Nanobody substitutions against a putative metal-binding protein from Novispirillum itersonii

The target was a putative metal-binding protein from Novispirillum itersonii: MTTEIIVCETCRHPDGTREKDGRTGGDALTETLRDAVASEDGIVIRTMKCLMACDRNCTAHVRAPGKMAYTLGRLSAEDESAGALLEYVRAYQKSETGVVPFRDWPQGVKGKFVSRAPAIGYDG

The starting nanobody (VHH), numbered sequentially rather than by an antibody scheme, was: QVQLQESGGGLVEAGGSLRLSCLGSGLISYFYIMGWFRQAPGKEREFVASIGLFTGRTNYADSVKGRFTISRDNAKNTVYLQMSSLKPEDTAVYYCAGRTGSGNTVWGQGTQVTVSS

Predicted structure:
């Protein structure tokens, strides 16, 4: 079962700068994540132009079939942020429903959740 | 469970060099930063160097800048400390440490470095 992390391509860096060395904050985050999961089955990094949460830069969406999907913001390619995101996603991957109990969240993702969406077929 | 194991310590003459290695077992990619600390007899453990595992950004204590270099090899799950221009005051037990996104710190058991004059 494949878990997707969809990163906003156009997000600024955490300090508000649009580009550094020709790369946006989203480009930097994408590259860092792809390098980190290159040999790891079941996690795929995708991008899109905008996740419609530009004031929360940088943003990423985490989803998998049959699971609650989550959008996070204020992410960066910095070590603590990227590390916390991946640690969270690995817990998400193991969760049958996509819900990870708050006690299991890495500190670096606390307070960074923007929204969630139920799986297709939700009957709640 | 992630465990850290240091190696490469030993006895060396002043002015010499040593390379310490820190091998991680398990999923070392859960660490976002790793580093080295040292503790001389009768002193508090002190920071030596760190490296971000995603960015490669390094930090050094002032006492070792220009003499020590930290590096990483993610494929081998190993972090290195290249020590050059060693001084007797560098004598200590050197500890590797890694920090997870959840805030936990994992320590190695330490390796002895002794610099003779």
């Amino acid at each position: 079962m494949t878990t997707e992390i969809i990163v906003c391509e156009t997000c600024r860096h955490p300090d508000g700068t649009r580009e550094k060395d020709g790369r946006t904050g989203g480009d930097a985050l994408t590259e860092t994540l792809r390098d980190a999961v290159a040999s790891e089955d079941g996690i795929v990094i995708r991008t899109m132009k905008c996740l419609m949460a530009c004031d929360r830069n940088c943003t990423a969406h985490v989803r998998a079939p049959g699971k609650m999907a989550y959008t996070l913001g204020r992410l960066s390619a910095e070590d603590e942020s990227a590390g916390a995101l991946l640690e969270y996603v690995r817990a998400y991957q193991k969760s049958e429903t996509g819900v990870v109990p708050f006690r299991d969240w890495p500190q670096g993702v606390k307070g960074k959740f923007v929204s969630r969406a139920p799986a297709i077929g939700y009957d709640g | 469970q992630v465990q850290l194991q240091e190696s490469g310590g030993g006895l060396v003459e002043a002015g010499g060099s040593l390379r310490l290695s820190c091998l991680g077992s398990g999923l070392i990619s859960y660490f976002y930063i790793m580093g080295w600390f040292r503790q001389a007899p009768g002193k508090e453990r002190e920071f030596v160097a760190s490296i971000g595992l995603f960015t490669g950004r390094t930090n050094y204590a002032d006492s070792v800048k220009g003499r020590f270099t930290i590096s990483r090899d993610n494929a081998k799950n190993t972090v290195y400390l290249q020590m050059s221009s060693l001084k007797p005051e560098d004598t200590a037990v050197y500890y590797c440490a890694g920090r997870t996104g959840s805030g936990n710190t994992v320590w190695g058991q330490g390796t002895q470095v002794t610099v003779s004059s």

All structures and effects described here were predicted by a model, and none was measured in the lab.

1. F54->G, in CDR2, was predicted to impair binding relative to the starting design. Binder F54 had rested against the target's helical residues T32, A36, D79, A82, G83 and L86, with a backbone hydrogen bond to D79. With glycine there, the nanobody could not be placed reliably, probably because nothing was left to cover this largely nonpolar patch. The starting design remained the template, meaning the best design so far, on which the next round was built.

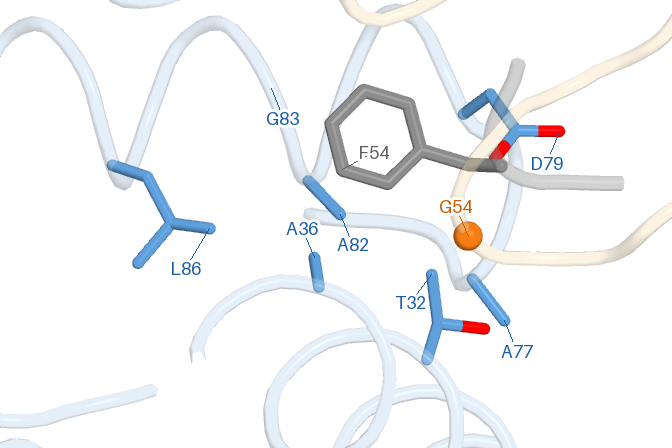
F54->G beside target T32, A36, D79, A82, G83 and L86, with the old side chain in gray, the new residue in orange and target residues in blue. Dashes in these pictures mark polar contacts in a single prediction; the discussion ignores those that don't recur across predictions.

2. S29->L, in CDR1, gave a predicted gain. The serine had only grazed target R90, whereas the leucine lay against target A36, and a little extra hydrophobic burial may explain the benefit. Binder Y30 lost its packing against R90 at the same time. This variant became the template.

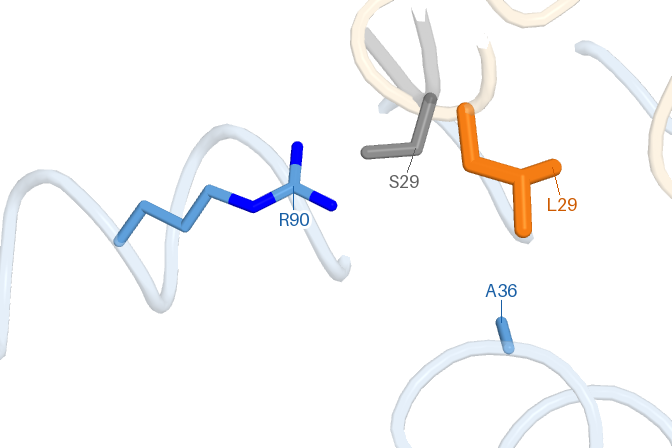
S29->L with target A36 and R90.

3. L29->S + Y30->L + I33->A + N104->K was predicted to improve binding. Restoring serine at binder position 29 gave up the A36 contact for glancing ones with target E40 and R90. L30 brushed target E87 and R90, much as the tyrosine had brushed R90. Positions 33 in CDR1 and 104 in CDR3 had no persistent target contact before or after. Elsewhere, binder T55 stopped packing against target E78, and binder G101 lost its backbone hydrogen bonds to target E87 and Q107. The contacts did not explain the gain, and no single substitution could be credited. All four went into the template.

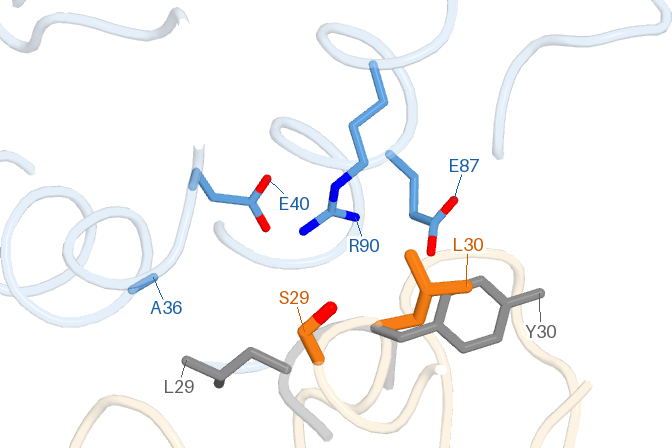
L29->S + Y30->L with target A36, E40, E87 and R90.

4. L53->R + F54->H + R57->A + G101->R produced a large predicted loss. In the template, binder L53 and F54 made backbone hydrogen bonds to target D79, the F54 ring covered the helical patch, and R57 formed a salt bridge with target E78. G101, in CDR3, only skimmed the target. The variant had no dependable binding geometry. A more polar ring, a missing salt-bridge partner and two bulky new arginines could each have contributed, and the template was kept.

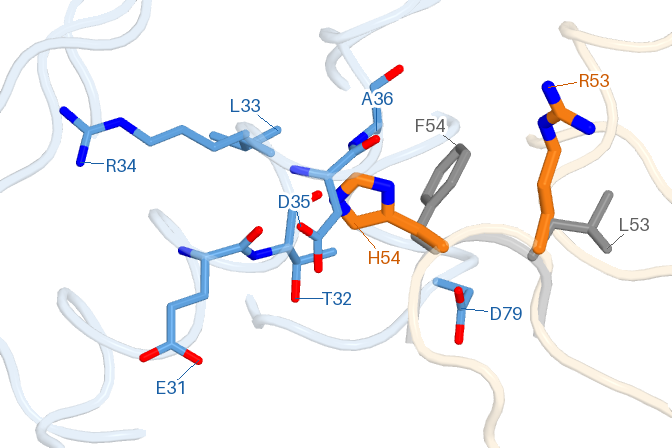
L53->R + F54->H, with the variant overlaid on the template's pose, near target T32, D35, A36 and D79.

5. F54->Q + R57->K + G101->S + S102->N was predicted to be strongly deleterious. The model found no convincing complex, so there were no new contacts to inspect. Lysine preserved the charge that had paired with target E78, and binder G101 and S102 had made only light contacts, including with target E87 and P106. That made the replacement of the flat F54 ring by a flexible, polar amide the likeliest cause, although this round did not isolate it. Nothing was carried forward.

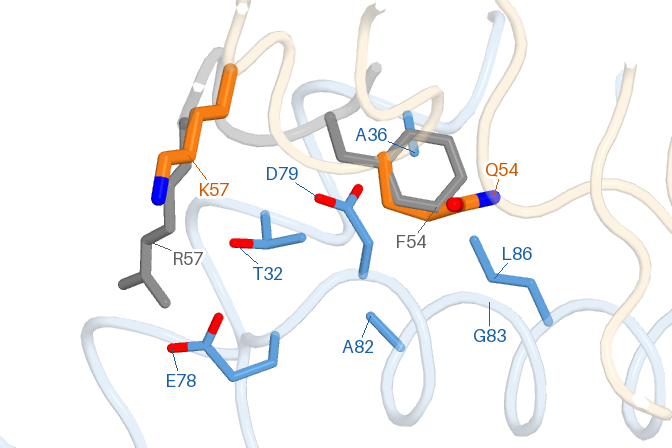
F54->Q + R57->K with target T32, A36, E78, D79 and G83.

6. L30->H, in CDR1, was predicted to be beneficial. Leucine had sat at the fringe of target E87 and R90, while histidine formed a hydrogen bond to E87. An imidazole can donate a hydrogen bond to a carboxylate and an aliphatic side chain cannot, which plausibly made histidine the better match for this charged stretch of helix. H30 joined the template.

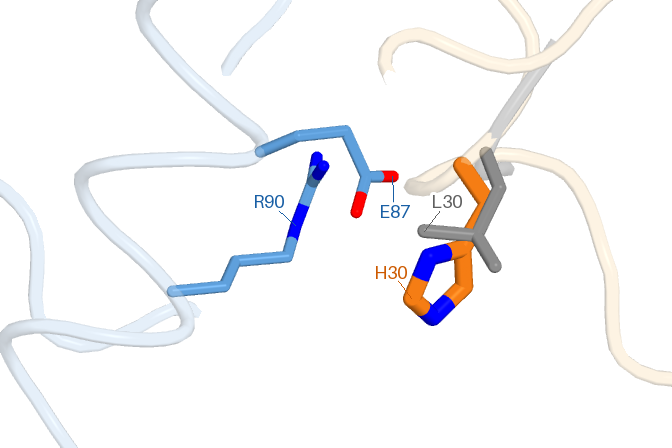
L30->H with target E87 and R90.

7. L53->K + F54->L + R57->N + S102->K brought a large predicted loss. No reliable pose remained in place of the template's CDR2 contacts with target E78, D79 and the helical patch. Leucine kept binder position 54 hydrophobic but lacked the broad face of a ring, and asparagine at 57 could not form a salt bridge. Either might have mattered, as might the two added lysines. The template stayed as it was.

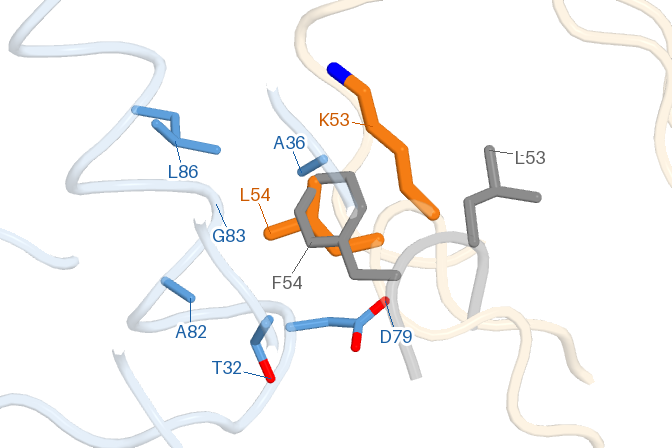
L53->K + F54->L with target T32, A36, D79, A82, G83 and L86.

8. F54->H on its own was predicted to impair binding severely. Where phenylalanine had spanned the patch from target T32 and A36 to G83 and L86, histidine left the nanobody without a credible placement. A ring alone was evidently not enough, perhaps because imidazole is too small and polar for this surface. The substitution was dropped, and it could by itself have accounted for the result of round 4.

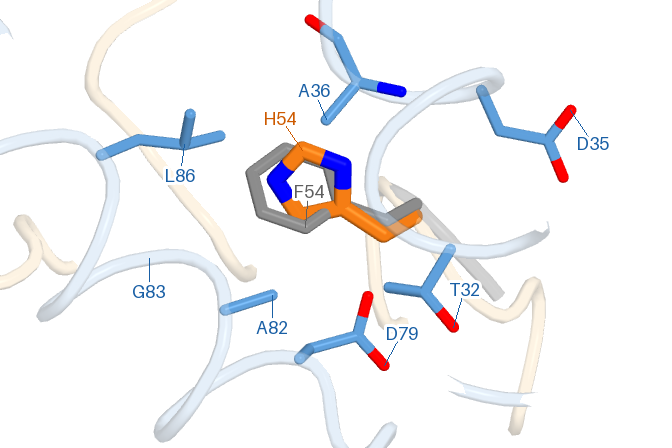
F54->H, with the variant superimposed on the template's pose, among target T32, A36, D79, A82, G83 and L86.

9. L53->V, in CDR2, led to a large predicted loss. Valine retained the backbone hydrogen bond to target D79, but contacts shifted in the other loops. Binder S29 gained a hydrogen bond to target R90, binder G101 and S102 gained backbone hydrogen bonds to target E87, and H30 lost its bond to E87. The shorter, beta-branched side chain may have changed how the loops sat, though the contacts did not clearly explain so large an effect. The template kept L53.

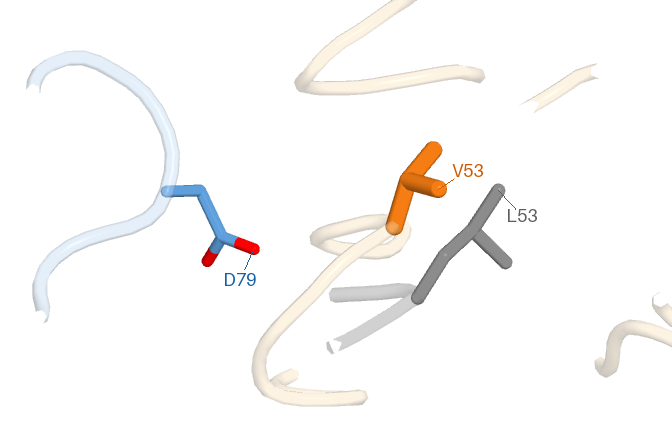
L53->V with target D79.

10. F54->Y was predicted to be roughly neutral. Tyrosine reproduced the packing against target T32, A36, D79, A82, G83 and L86, along with the backbone hydrogen bond to D79. Together with the glycine and histidine results, this suggested that the patch suited a six-membered aromatic ring, with the hydroxyl tolerated but adding little. F54 stayed in the template.

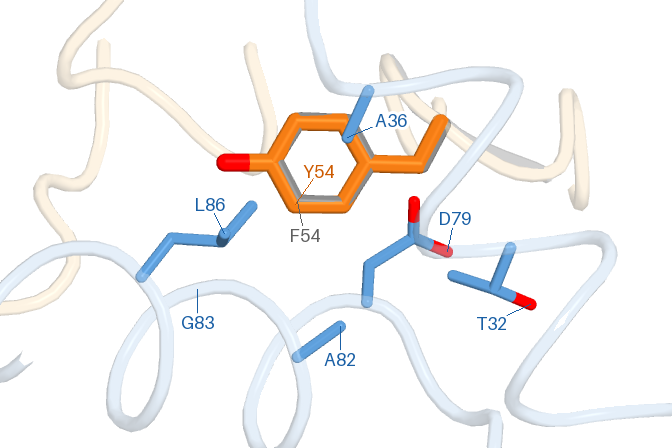
F54->Y with target T32, A36, D79, A82, G83 and L86.

11. Y32->L + F54->A + T55->V + S102->H was predicted to be highly deleterious. Binder Y32 had leaned on target D79 and E80, and T55 had held D79 through both backbone and side-chain hydrogen bonds. The variant could not be positioned with confidence. Valine resembles threonine in shape but has no hydroxyl, and two aromatic rings were removed as well, so several contacts around D79 probably suffered together. The set was discarded.

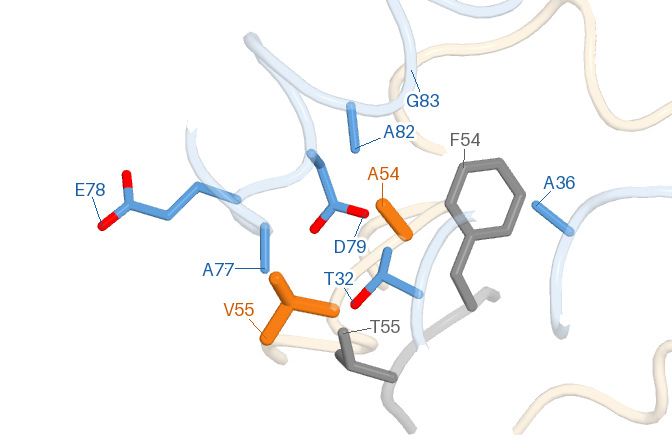
F54->A + T55->V with target T32, A36, E78, D79, A82 and G83.

12. H30->D + F54->Y + G101->R + S102->I resulted in a large predicted loss. No trustworthy complex emerged. Since Y54 alone had been tolerated, suspicion fell on the other substitutions or their combination. Aspartate at 30 would put a negative charge beside target E87, the former partner of H30, while arginine and isoleucine would add bulk where CDR3 had only brushed target E87 and P106. The template was unchanged.

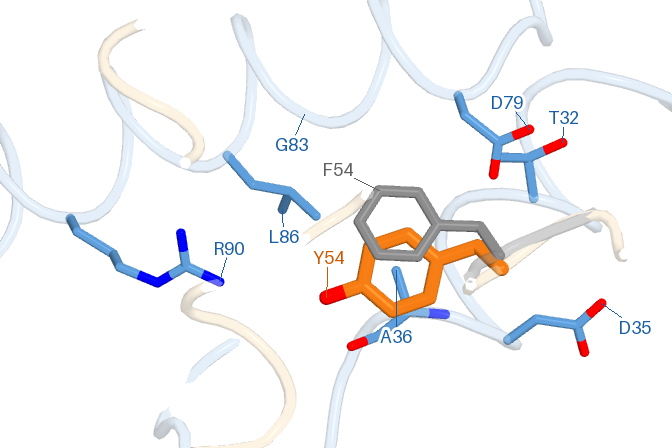
F54->Y, with the variant laid over the template's pose, near target T32, A36, D79, G83 and L86.

13. S29->D + G52->R + T55->K + S102->N was predicted to impair binding greatly. In the template, binder S29 had a backbone hydrogen bond to target R90, G52 lay just within reach of target D79, and T55 was hydrogen-bonded to that aspartate. The variant had no well-defined pose, despite bringing positive charge to an acidic region. The long side chains at 52 and 55 may have crowded CDR2 while sacrificing the threonine hydroxyl. None of the four was retained.

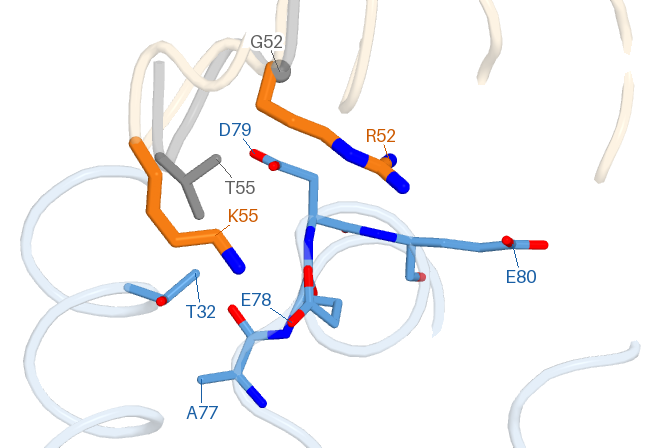
G52->R + T55->K, with the variant overlaid on the template's pose, beside target T32, A77, E78, D79 and E80.

14. H30->Y + F31->I + A33->R + G101->A gave a large predicted loss. Of these binder residues, only H30 had made a firm contact, its hydrogen bond to target E87. G101 had touched the target lightly, and F31 and A33 had no lasting contact. With no reliable model of the complex, the cause stayed open: tyrosine might have broken the E87 bond, or the other changes might have reshaped the loops. The template was retained.

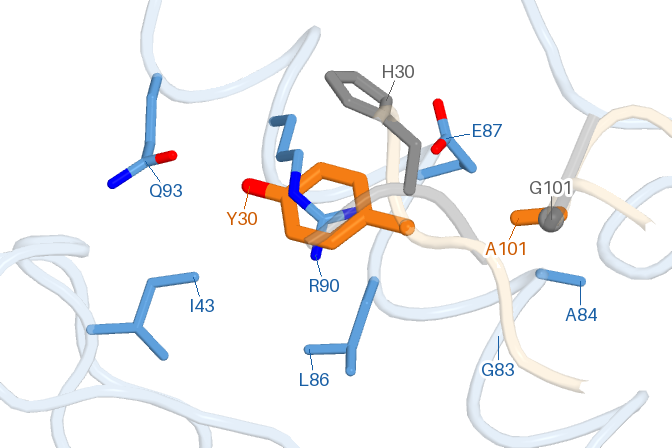
H30->Y + G101->A, with the variant superimposed on the template's pose, near target G83, A84, L86, E87 and R90.

15. Y32->R + G52->Y + L53->V + R57->K was predicted to be strongly deleterious. All four original residues had faced the target's acidic E78, D79 and E80 segment, and the variant could not be placed convincingly. V53 had already caused a large predicted loss alone, so the result said little about the other three substitutions. The template stood.

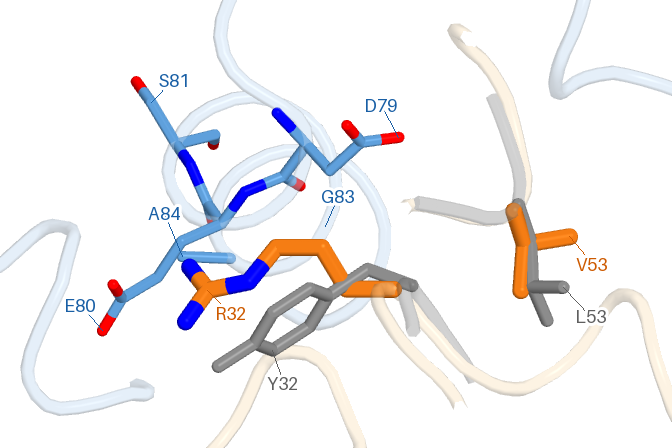
Y32->R + L53->V, with the variant laid over the template's pose, beside target D79, E80, S81, G83 and A84.

16. G101->F, in CDR3, came out as a large predicted loss. Glycine had skimmed target G83, A84, E87 and P106. Phenylalanine packed against all of these and E80, and its backbone hydrogen-bonded to that of target Q107. However, binder H30 lost its bond to E87, and F54 lost its packing against target T32 and A82. The new ring seemed to gain its contacts by shifting the nanobody away from more valuable ones, and it was not adopted.

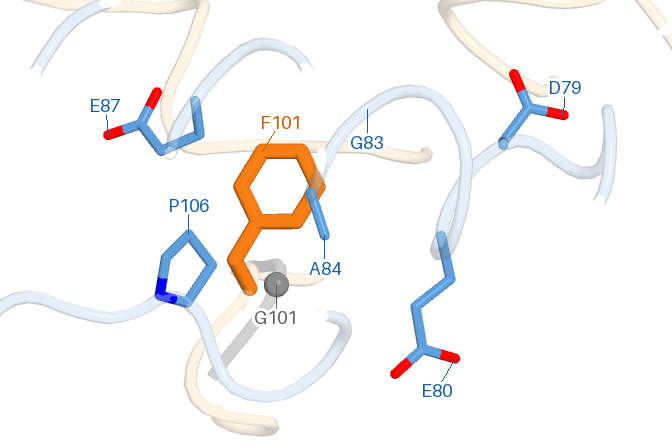
G101->F, with the old binder overlaid on the new pose, among target E80, G83, A84, E87 and P106.

The best design overall was the template from round 6, which differed from the start by Y30->H + I33->A + N104->K. It represented a large predicted gain over the starting nanobody, with an interface modelled at moderate confidence.

Its sequence was: QVQLQESGGGLVEAGGSLRLSCLGSGLISHFYAMGWFRQAPGKEREFVASIGLFTGRTNYADSVKGRFTISRDNAKNTVYLQMSSLKPEDTAVYYCAGRTGSGKTVWGQGTQVTVSS

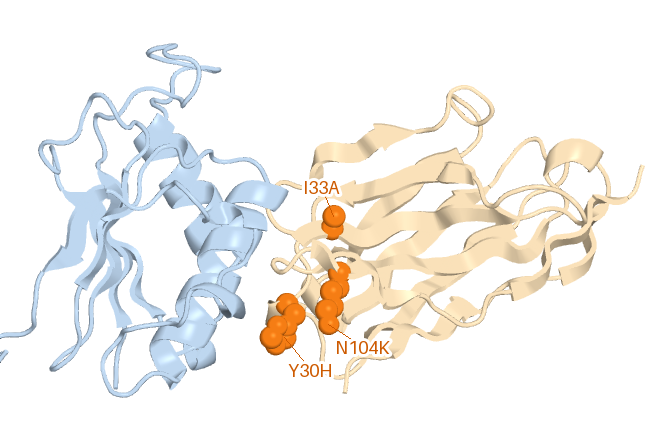
The whole final complex, with the target in pale blue, the binder in pale orange and the side chains that differ from the start as orange spheres.

For this target, the predictions favored a binder anchored through CDR2, with phenylalanine or tyrosine at position 54 covering the helical patch around target T32, A36, A82, G83 and L86. In the best model, target D79 was held by backbone hydrogen bonds from binder positions 53 to 55 and by the T55 hydroxyl. Binder R57 paired with target E78, and binder Y32 lay against target D79 and E80. Keeping Y32, T55 and R57 looked sensible, although none was changed alone. In CDR1, the predictions preferred a hydrogen-bonding histidine to leucine at position 30, facing target E87, with S29 making a backbone hydrogen bond to target R90.

The predictions disfavored glycine or histidine at binder position 54, valine in place of L53, and phenylalanine in place of G101. They also went against every combination that altered several CDR2 residues at once, even when it added complementary charge. Extra CDR3 contacts were not favored when they came at the expense of the F54 packing or the hydrogen bond between binder H30 and target E87.